Target, a ryanodine receptor Ryr domain-containing protein from Phycisphaerales: MSRPRDVLPPDRLADAAEAALQAAVEFADHNNGAWVYPAALMGTPDQPDCLAPYTKWEIEQACEFLVRLGYIEKRAA

Starting nanobody: QVQLVESGGGLVQAGGSLRLSCAASGSISSKFIMGWYRQAPGKQRELVAAILSNGITLYADSVKGRFTISRDNAKNTVYLQMNSLKPGDTAVYYCNLLTLVGGELEVYWGQGTQVTVSS

The predicted pose of the binder on its target:
Amino acid sequence: MSRPRDVLPPDRLADAAEAALQAAVEFADHNNGAWVYPAALMGTPDQPDCLAPYTKWEIEQACEFLVRLGYIEKRAA
Amino acid sequence: QVQLVESGGGLVQAGGSLRLSCAASGSISSKFIMGWYRQAPGKQRELVAAILSNGITLYADSVKGRFTISRDNAKNTVYLQMNSLKPGDTAVYYCNLLTLVGGELEVYWGQGTQVTVSS
Repeated sequence: MSRPRDVLPPDRLADAAEAALQAAVEFADHNNGAWVYPAALMGTPDQPDCLAPYTKWEIEQACEFLVRLGYIEKRAA
Repeated sequence: QVQLVESGGGLVQAGGSLRLSCAASGSISSKFIMGWYRQAPGKQRELVAAILSNGITLYADSVKGRFTISRDNAKNTVYLQMNSLKPGDTAVYYCNLLTLVGGELEVYWGQGTQVTVSS
């Protein structure tokens, strides 16, 4: 069995990146401006509905992409 | 294929205001993120503000409450209203666009506009 490269299609990556940013903003709005790394919300009670179409892996890819662009900062768990 | 043109920079005294504009030319998809970055001499480029295709906004902590990003969808133009400017806001400000072009995810940068805040 080959190991495919973990590549998110470009249109899916763009959608996931917007959802991740929206999730961070919505979280901050409901939590007194508190920052959260969006992938950390996946599978938690605080997960915003905008993340529902995505797997944790997809949101992790989106977050890493956003970090490379400087939109968000990666934080240690 | 997409070009970004920034305008509105200049010299302003501390406490003053400026409004930056960034117009995108060419075809862009309905899914896109526009933002503003800035770079001071000898420092890394940093995100200032971004606006999602659905209108949701994001701000760096250093500018929250002072800067406002907005968008005119009819003109494919994003604006950065900068109020209560401080000398630490001095930098070249760059417009950024993330969008799909021909099914490929593309990142575009403008050439930059200088903002100088004197004390």

The site was largely helical. On the target, it combined a hydrophobic surface (including L13, L21, V25, F65, L69 and the loop residue Y71) with the polar side chains of D11, D15, E18 and Q22. In the binder's CDR1, K31 formed a salt bridge with target D15, and I33 lay against E18 and Y71. CDR2 covered the stretch from E18 to V25, CDR3 reached P10, D11, L13, F65, L69 and Y71, and framework residues Y37 and L47 met L69 to Y71.

Numbering is sequential along each chain and follows no antibody scheme. All structures and outcomes described here were predicted by computation, and none was checked in the laboratory.

## Step 1: V107F

The CDR3 mutation V107F was predicted to boost binding and was kept. Valine had contacted only target L69, whereas phenylalanine reached both L69 and Y71, probably covering this hydrophobic patch more fully. Binder L58 also shifted from target V25 to L21.

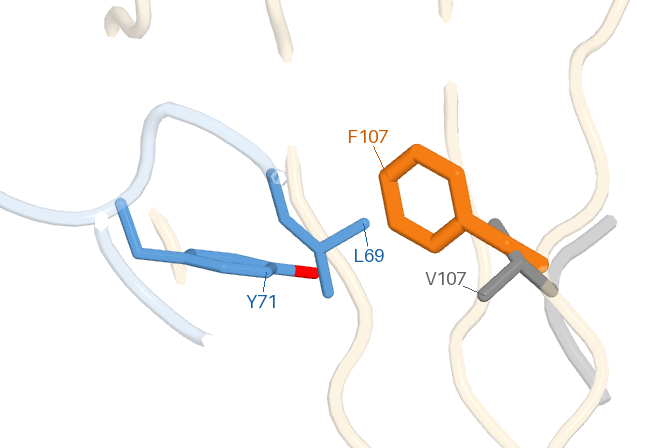
V107F beside target L69 and Y71, with the old side chain in gray, the new one in orange and target residues in blue. In every panel, a dashed line is a polar contact in that particular model; the discussion ignores those that don't recur across predictions.

## Step 2: L58P and N96I

Combining L58P in CDR2 with N96I in CDR3 greatly reduced predicted binding, and the pair was dropped. L58 had rested on target L21, and N96 had hydrogen-bonded to Y71. The variant could not be placed reliably. Isoleucine cannot form that side-chain bond and proline may distort the backbone, so either could have been responsible.

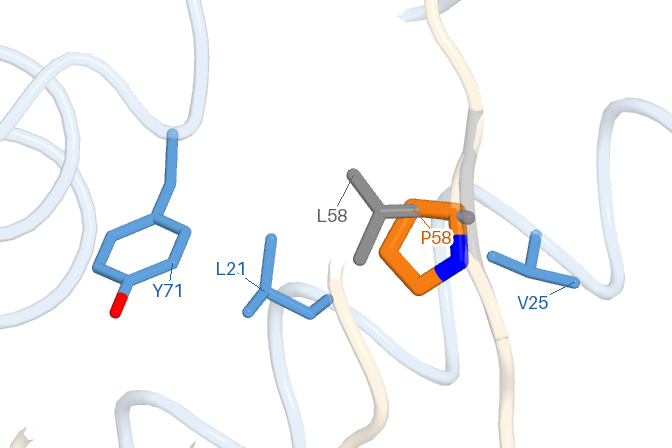
L58P overlaid on the earlier design's pose, with target L21, V25 and Y71.

## Step 3: L52Y and S53N

The CDR2 pair L52Y and S53N was far inferior by the score and was discarded. L52 had nestled among target E18, L21 and Q22, while S53 had made two hydrogen bonds to E18. No dependable complex emerged, but the larger side chains may have crowded this helix.

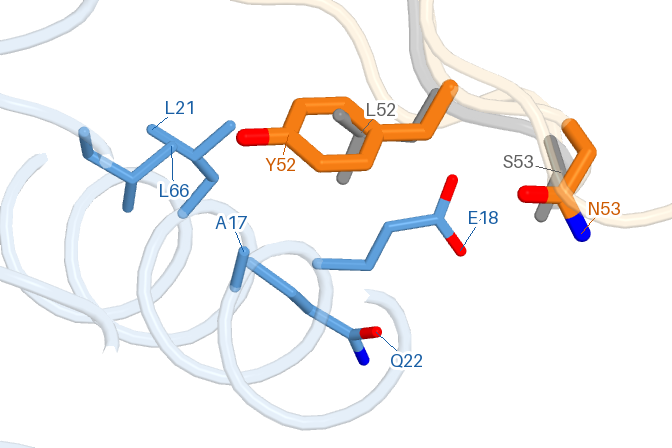
L52Y and S53N superimposed on the earlier design's pose, near target E18, L21 and Q22.

## Step 4: L100I and F107V

With L100I and F107V in CDR3, the binder was predicted to bind more weakly, and neither was retained. I100 preserved leucine's contacts with target P10 and D11, but V107 held only L69 and gave up Y71. Binder I56 also lost V25. Undoing step 1 was the likelier cause.

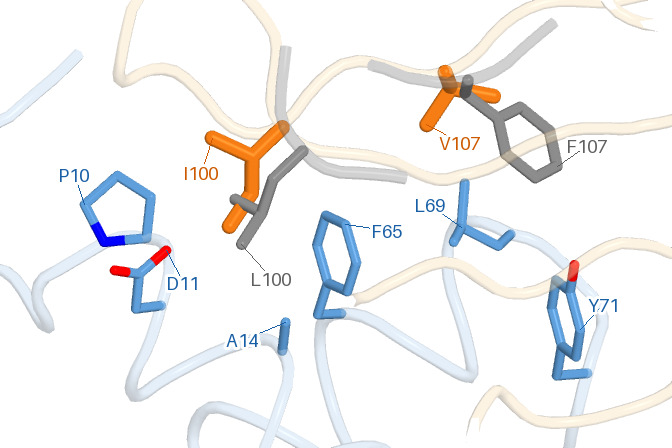
L100I and F107V with target P10, D11, L69 and Y71.

## Step 5: T57L and L105S

T57L in CDR2 and L105S in CDR3 were together predicted to diminish binding sharply and were set aside. T57 had only grazed target V25, whereas L105 had sat against P10, L13 and F65. Placing a small polar serine at that nonpolar patch was a plausible cause, although the variant's binding geometry was uncertain.

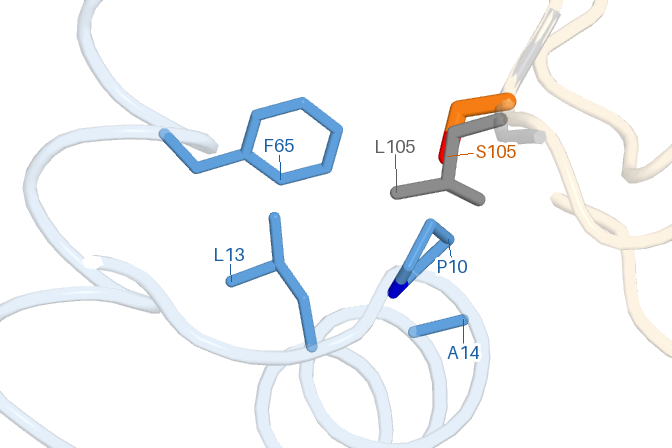
L105S with target P10, L13, A14 and F65.

## Step 6: I56L and L105V

Pairing I56L in CDR2 with L105V in CDR3 left predicted binding much reduced, so neither was kept. I56 had contacted target Q22 and V25, and L105 the patch around L13. Both replacements were hydrophobic, yet no reliable pose resulted, suggesting that length or branching mattered at one or both positions.

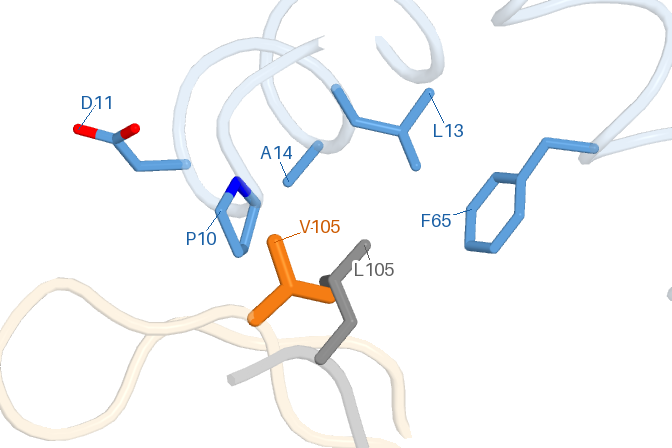
L105V among target P10, L13, A14 and F65.

## Step 7: I33Y and L105P

A variant carrying I33Y in CDR1 and L105P in CDR3 was predicted to bind far more weakly and was dropped. It had no well-defined position on the target. Tyrosine may have been too bulky where I33 met target E18 and Y71, or proline may have disrupted the loop's fit against P10, L13 and F65.

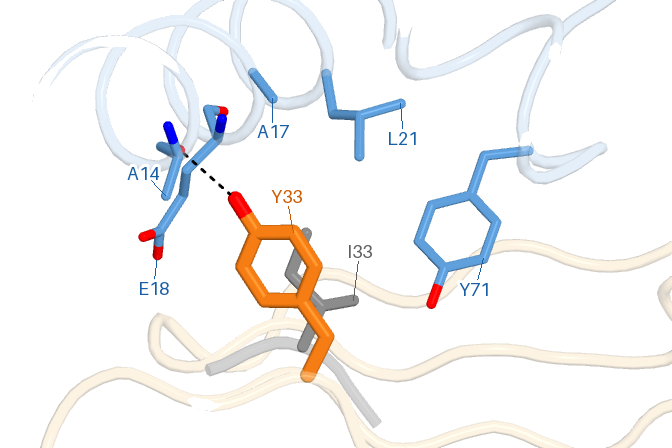
I33Y with target E18, L21 and Y71.

## Step 8: L52K and S53F

L52K and S53F, both in CDR2, were predicted to diminish binding greatly and were not adopted. They put a charge where leucine had met target L21 and removed the hydroxyl that bonded to E18. Either could have been costly, but the modelled complex was too uncertain to show new contacts.

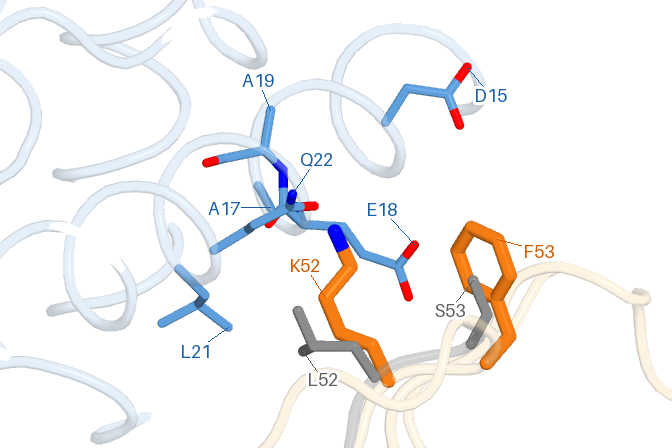
L52K and S53F placed on the earlier design's pose, with target E18, L21 and Q22.

## Step 9: I33D and F107Y

After I33D in CDR1 and F107Y in CDR3, predicted binding was essentially unchanged, and the step 1 variant remained the best design so far. D33 lost isoleucine's packing against target E18 and only brushed Y71, while Y107 kept L69 but lost Y71. Among other shifts, binder S53 lost its backbone hydrogen bond to E18, N54 gained a bond to E18, and L52 reached Y71. These gains and losses may have offset each other.

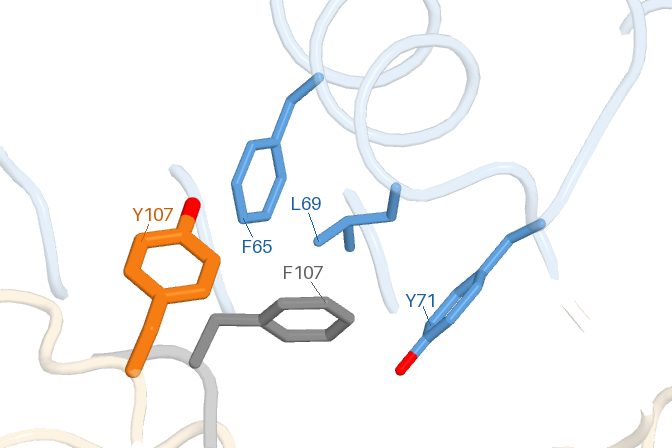
F107Y beside target F65, L69 and Y71.

## Step 10: F32Y and N54H

F32Y in CDR1 with N54H in CDR2 improved predicted binding, and both were carried forward. F32 had scarcely reached target E18, but Y32 lay against both A14 and E18. H54 gave up asparagine's hydrogen bond to Q22 and made only glancing contacts. The tyrosine's added packing may explain the gain, although neither mutation was tried alone.

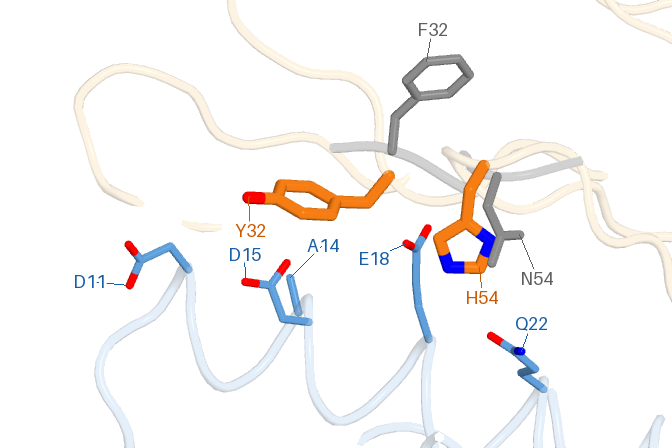
F32Y and N54H with target A14, E18 and Q22.

## Step 11: M34S and I56V

Adding M34S in CDR1 and I56V in CDR2 gave a variant that was superior by the score and became the best design so far. M34 had made no steady target contact, and S34 only skimmed Y71. V56 retained isoleucine's contacts with Q22 and V25. The benefit may have been indirect, since binder I33 gained packing against target L21, and L52 against Q22.

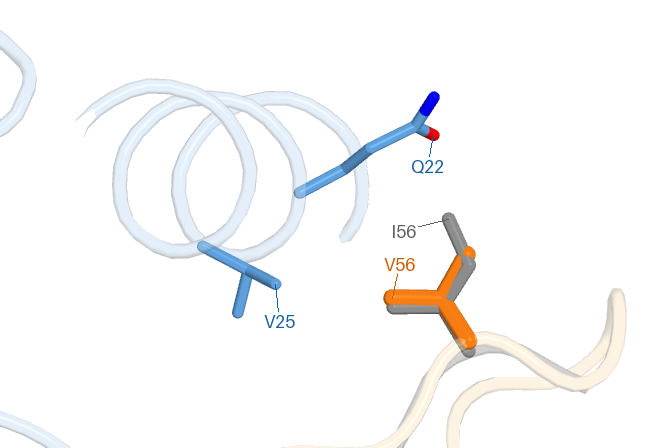
I56V beside target Q22 and V25.

## Step 12: L52F

The single CDR2 mutation L52F strongly reduced predicted binding and was rejected. The ring kept target E18 and L21, lost Q22 and added A17, L66 and Y71, while binder H54 gained hydrogen bonds to E18. However, binder Y32 and I33 lost their packing against E18, and I33 also lost L21. The larger residue apparently made its contacts at the expense of CDR1.

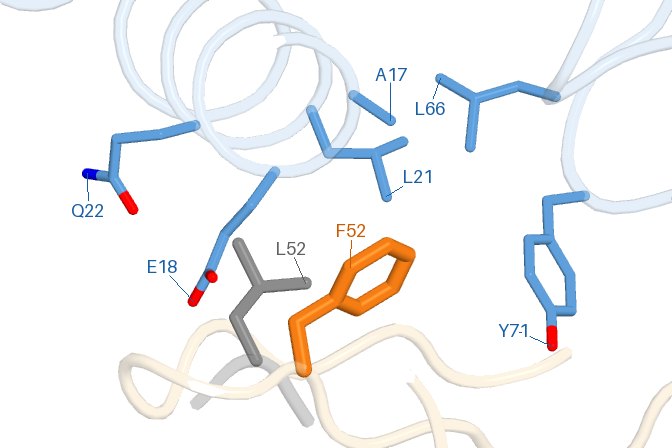
L52F among target A17, E18, L21, L66 and Y71.

## Step 13: Y32S

With Y32S in CDR1, the binder was predicted to bind much more weakly, so tyrosine stayed. Y32 had covered target A14 and E18, whereas serine hardly reached E18. Binder I33 and Y37 also lost contacts, and a salt bridge from K31 to target D15 did not compensate. Both residues carry a hydroxyl, so the ring's size and reach probably mattered.

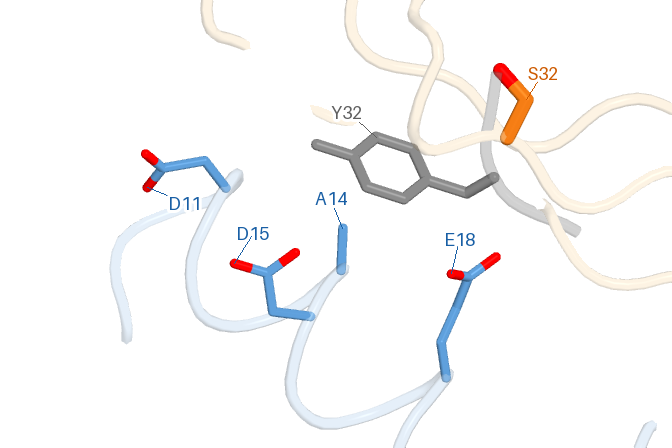
Y32S with target D11, A14, D15 and E18.

## Step 14: L52T

With L52T in CDR2, the binder was predicted to bind more tightly, and the mutation was kept. Threonine still met target E18 and L21 but no longer Q22. The contacts alone did not explain the gain, though a compact, partly polar residue may suit this boundary between charged and hydrophobic side chains.

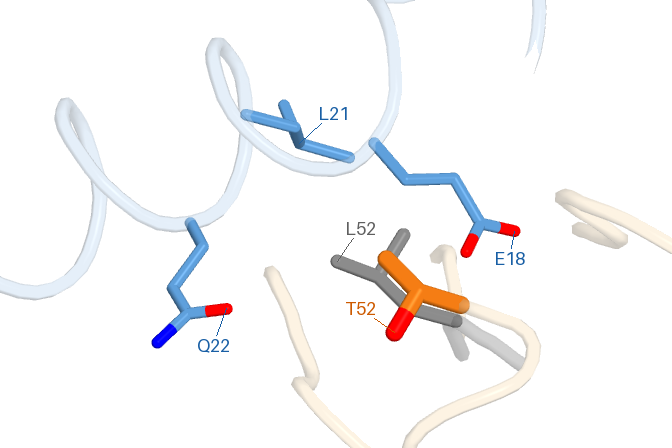
L52T beside target E18, L21 and Q22.

## Step 15: N96S and G103D

The CDR3 mutations N96S and G103D gave a design far inferior by the score, which was discarded. The shorter S96 lost the hydrogen bond to target Y71, and binder Y37 lost its bond to the G70 backbone. D103, like glycine, only grazed P10. The missing bonds probably outweighed new packing of binder L100 against P10 and D11, although G103D may also have contributed.

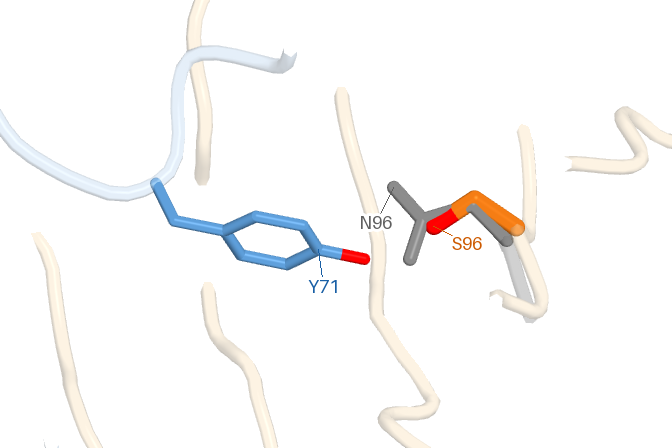
N96S beside target Y71.

## Step 16: S53K and T57M

Introducing S53K and T57M into CDR2 was predicted to diminish binding severely, and neither was retained. Despite its complementary charge, K53 made little contact with target E18 and lost both of serine's hydrogen bonds. M57, like threonine, stayed at the fringe of V25. Binder T52 and H54 gained bonds to E18 as Y32 and I33 lost their hold on it, suggesting a less favorable arrangement around this glutamate.

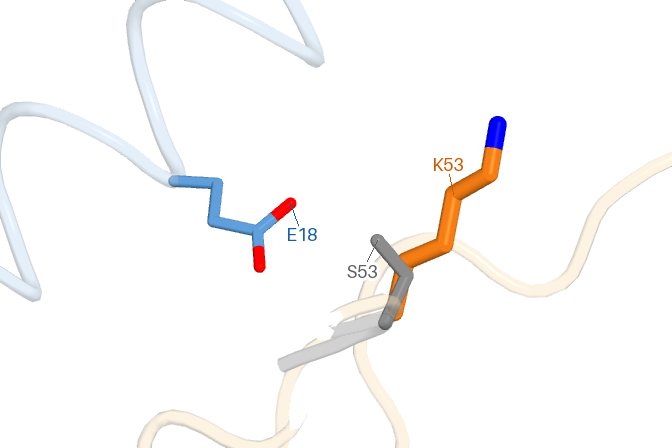
S53K beside target E18.

## Step 17: I33T and L100I

Following I33T in CDR1 and L100I in CDR3, predicted binding was greatly reduced, and the pair was dropped. T33 kept its backbone bond to target E18 and its contact with Y71, but traded packing against E18 and L21 for another hydrogen bond to E18. I100 engaged P10 and D11 more fully than leucine had, while binder Y37 lost its bond to G70. Lost packing may have mattered, but the neutral result with I33D in step 9 argued against a strict need for a hydrophobic residue at 33.

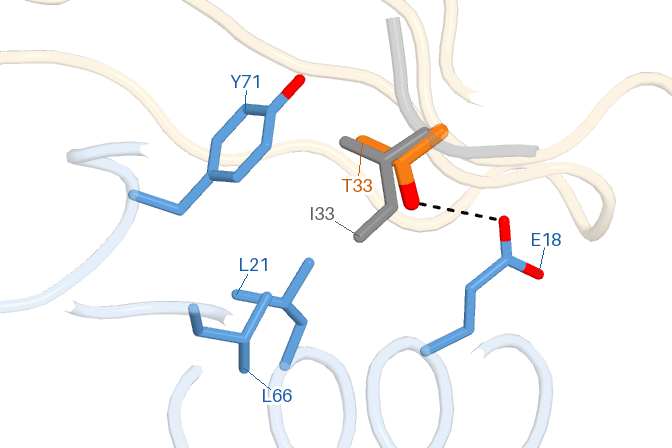
I33T with target E18, L21, L66 and Y71.

## The final design and the target's preferences

The best design overall came from step 14. It carried F32Y, M34S, L52T, N54H, I56V and V107F, had a confidently modelled interface, and was predicted to bind far more tightly than the starting nanobody.

Final sequence: QVQLVESGGGLVQAGGSLRLSCAASGSISSKYISGWYRQAPGKQRELVAAITSHGVTLYADSVKGRFTISRDNAKNTVYLQMNSLKPGDTAVYYCNLLTLVGGELEFYWGQGTQVTVSS

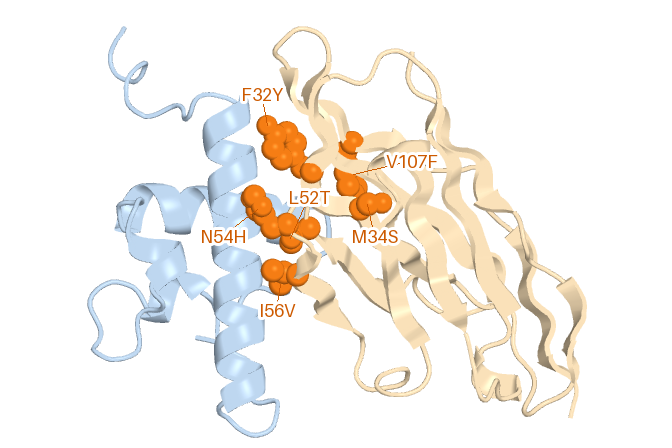
The final complex, with the target in pale blue, the binder in pale orange and side chains that differ from the start as orange spheres.

The predictions favored a binder that surrounded target E18, with an aromatic Y32 and I33 lying against it and hydrogen bonds coming from the I33 backbone and a small S53. Compact side chains suited the same helix, with T52 against E18 and L21, and V56 against Q22 and V25. Hydrophobic binder residues covered the rest: L58 on V25, L98 on F65 and L69, L105 on the patch around L13, L47 and A50 on Y71, and an aromatic F107 spanning L69 and Y71. Binder N96 and Y37 added hydrogen bonds to Y71 and the neighboring backbone.

Single mutations argued most clearly against a bulky ring at binder position 52 and a small residue at 32. The predictions also disfavored every replacement of S53, N96 or L105, though these were tried only alongside other mutations. Overall, they favored preserving the fit around target E18 and Y71 over adding contacts or opposite charges that disturbed it.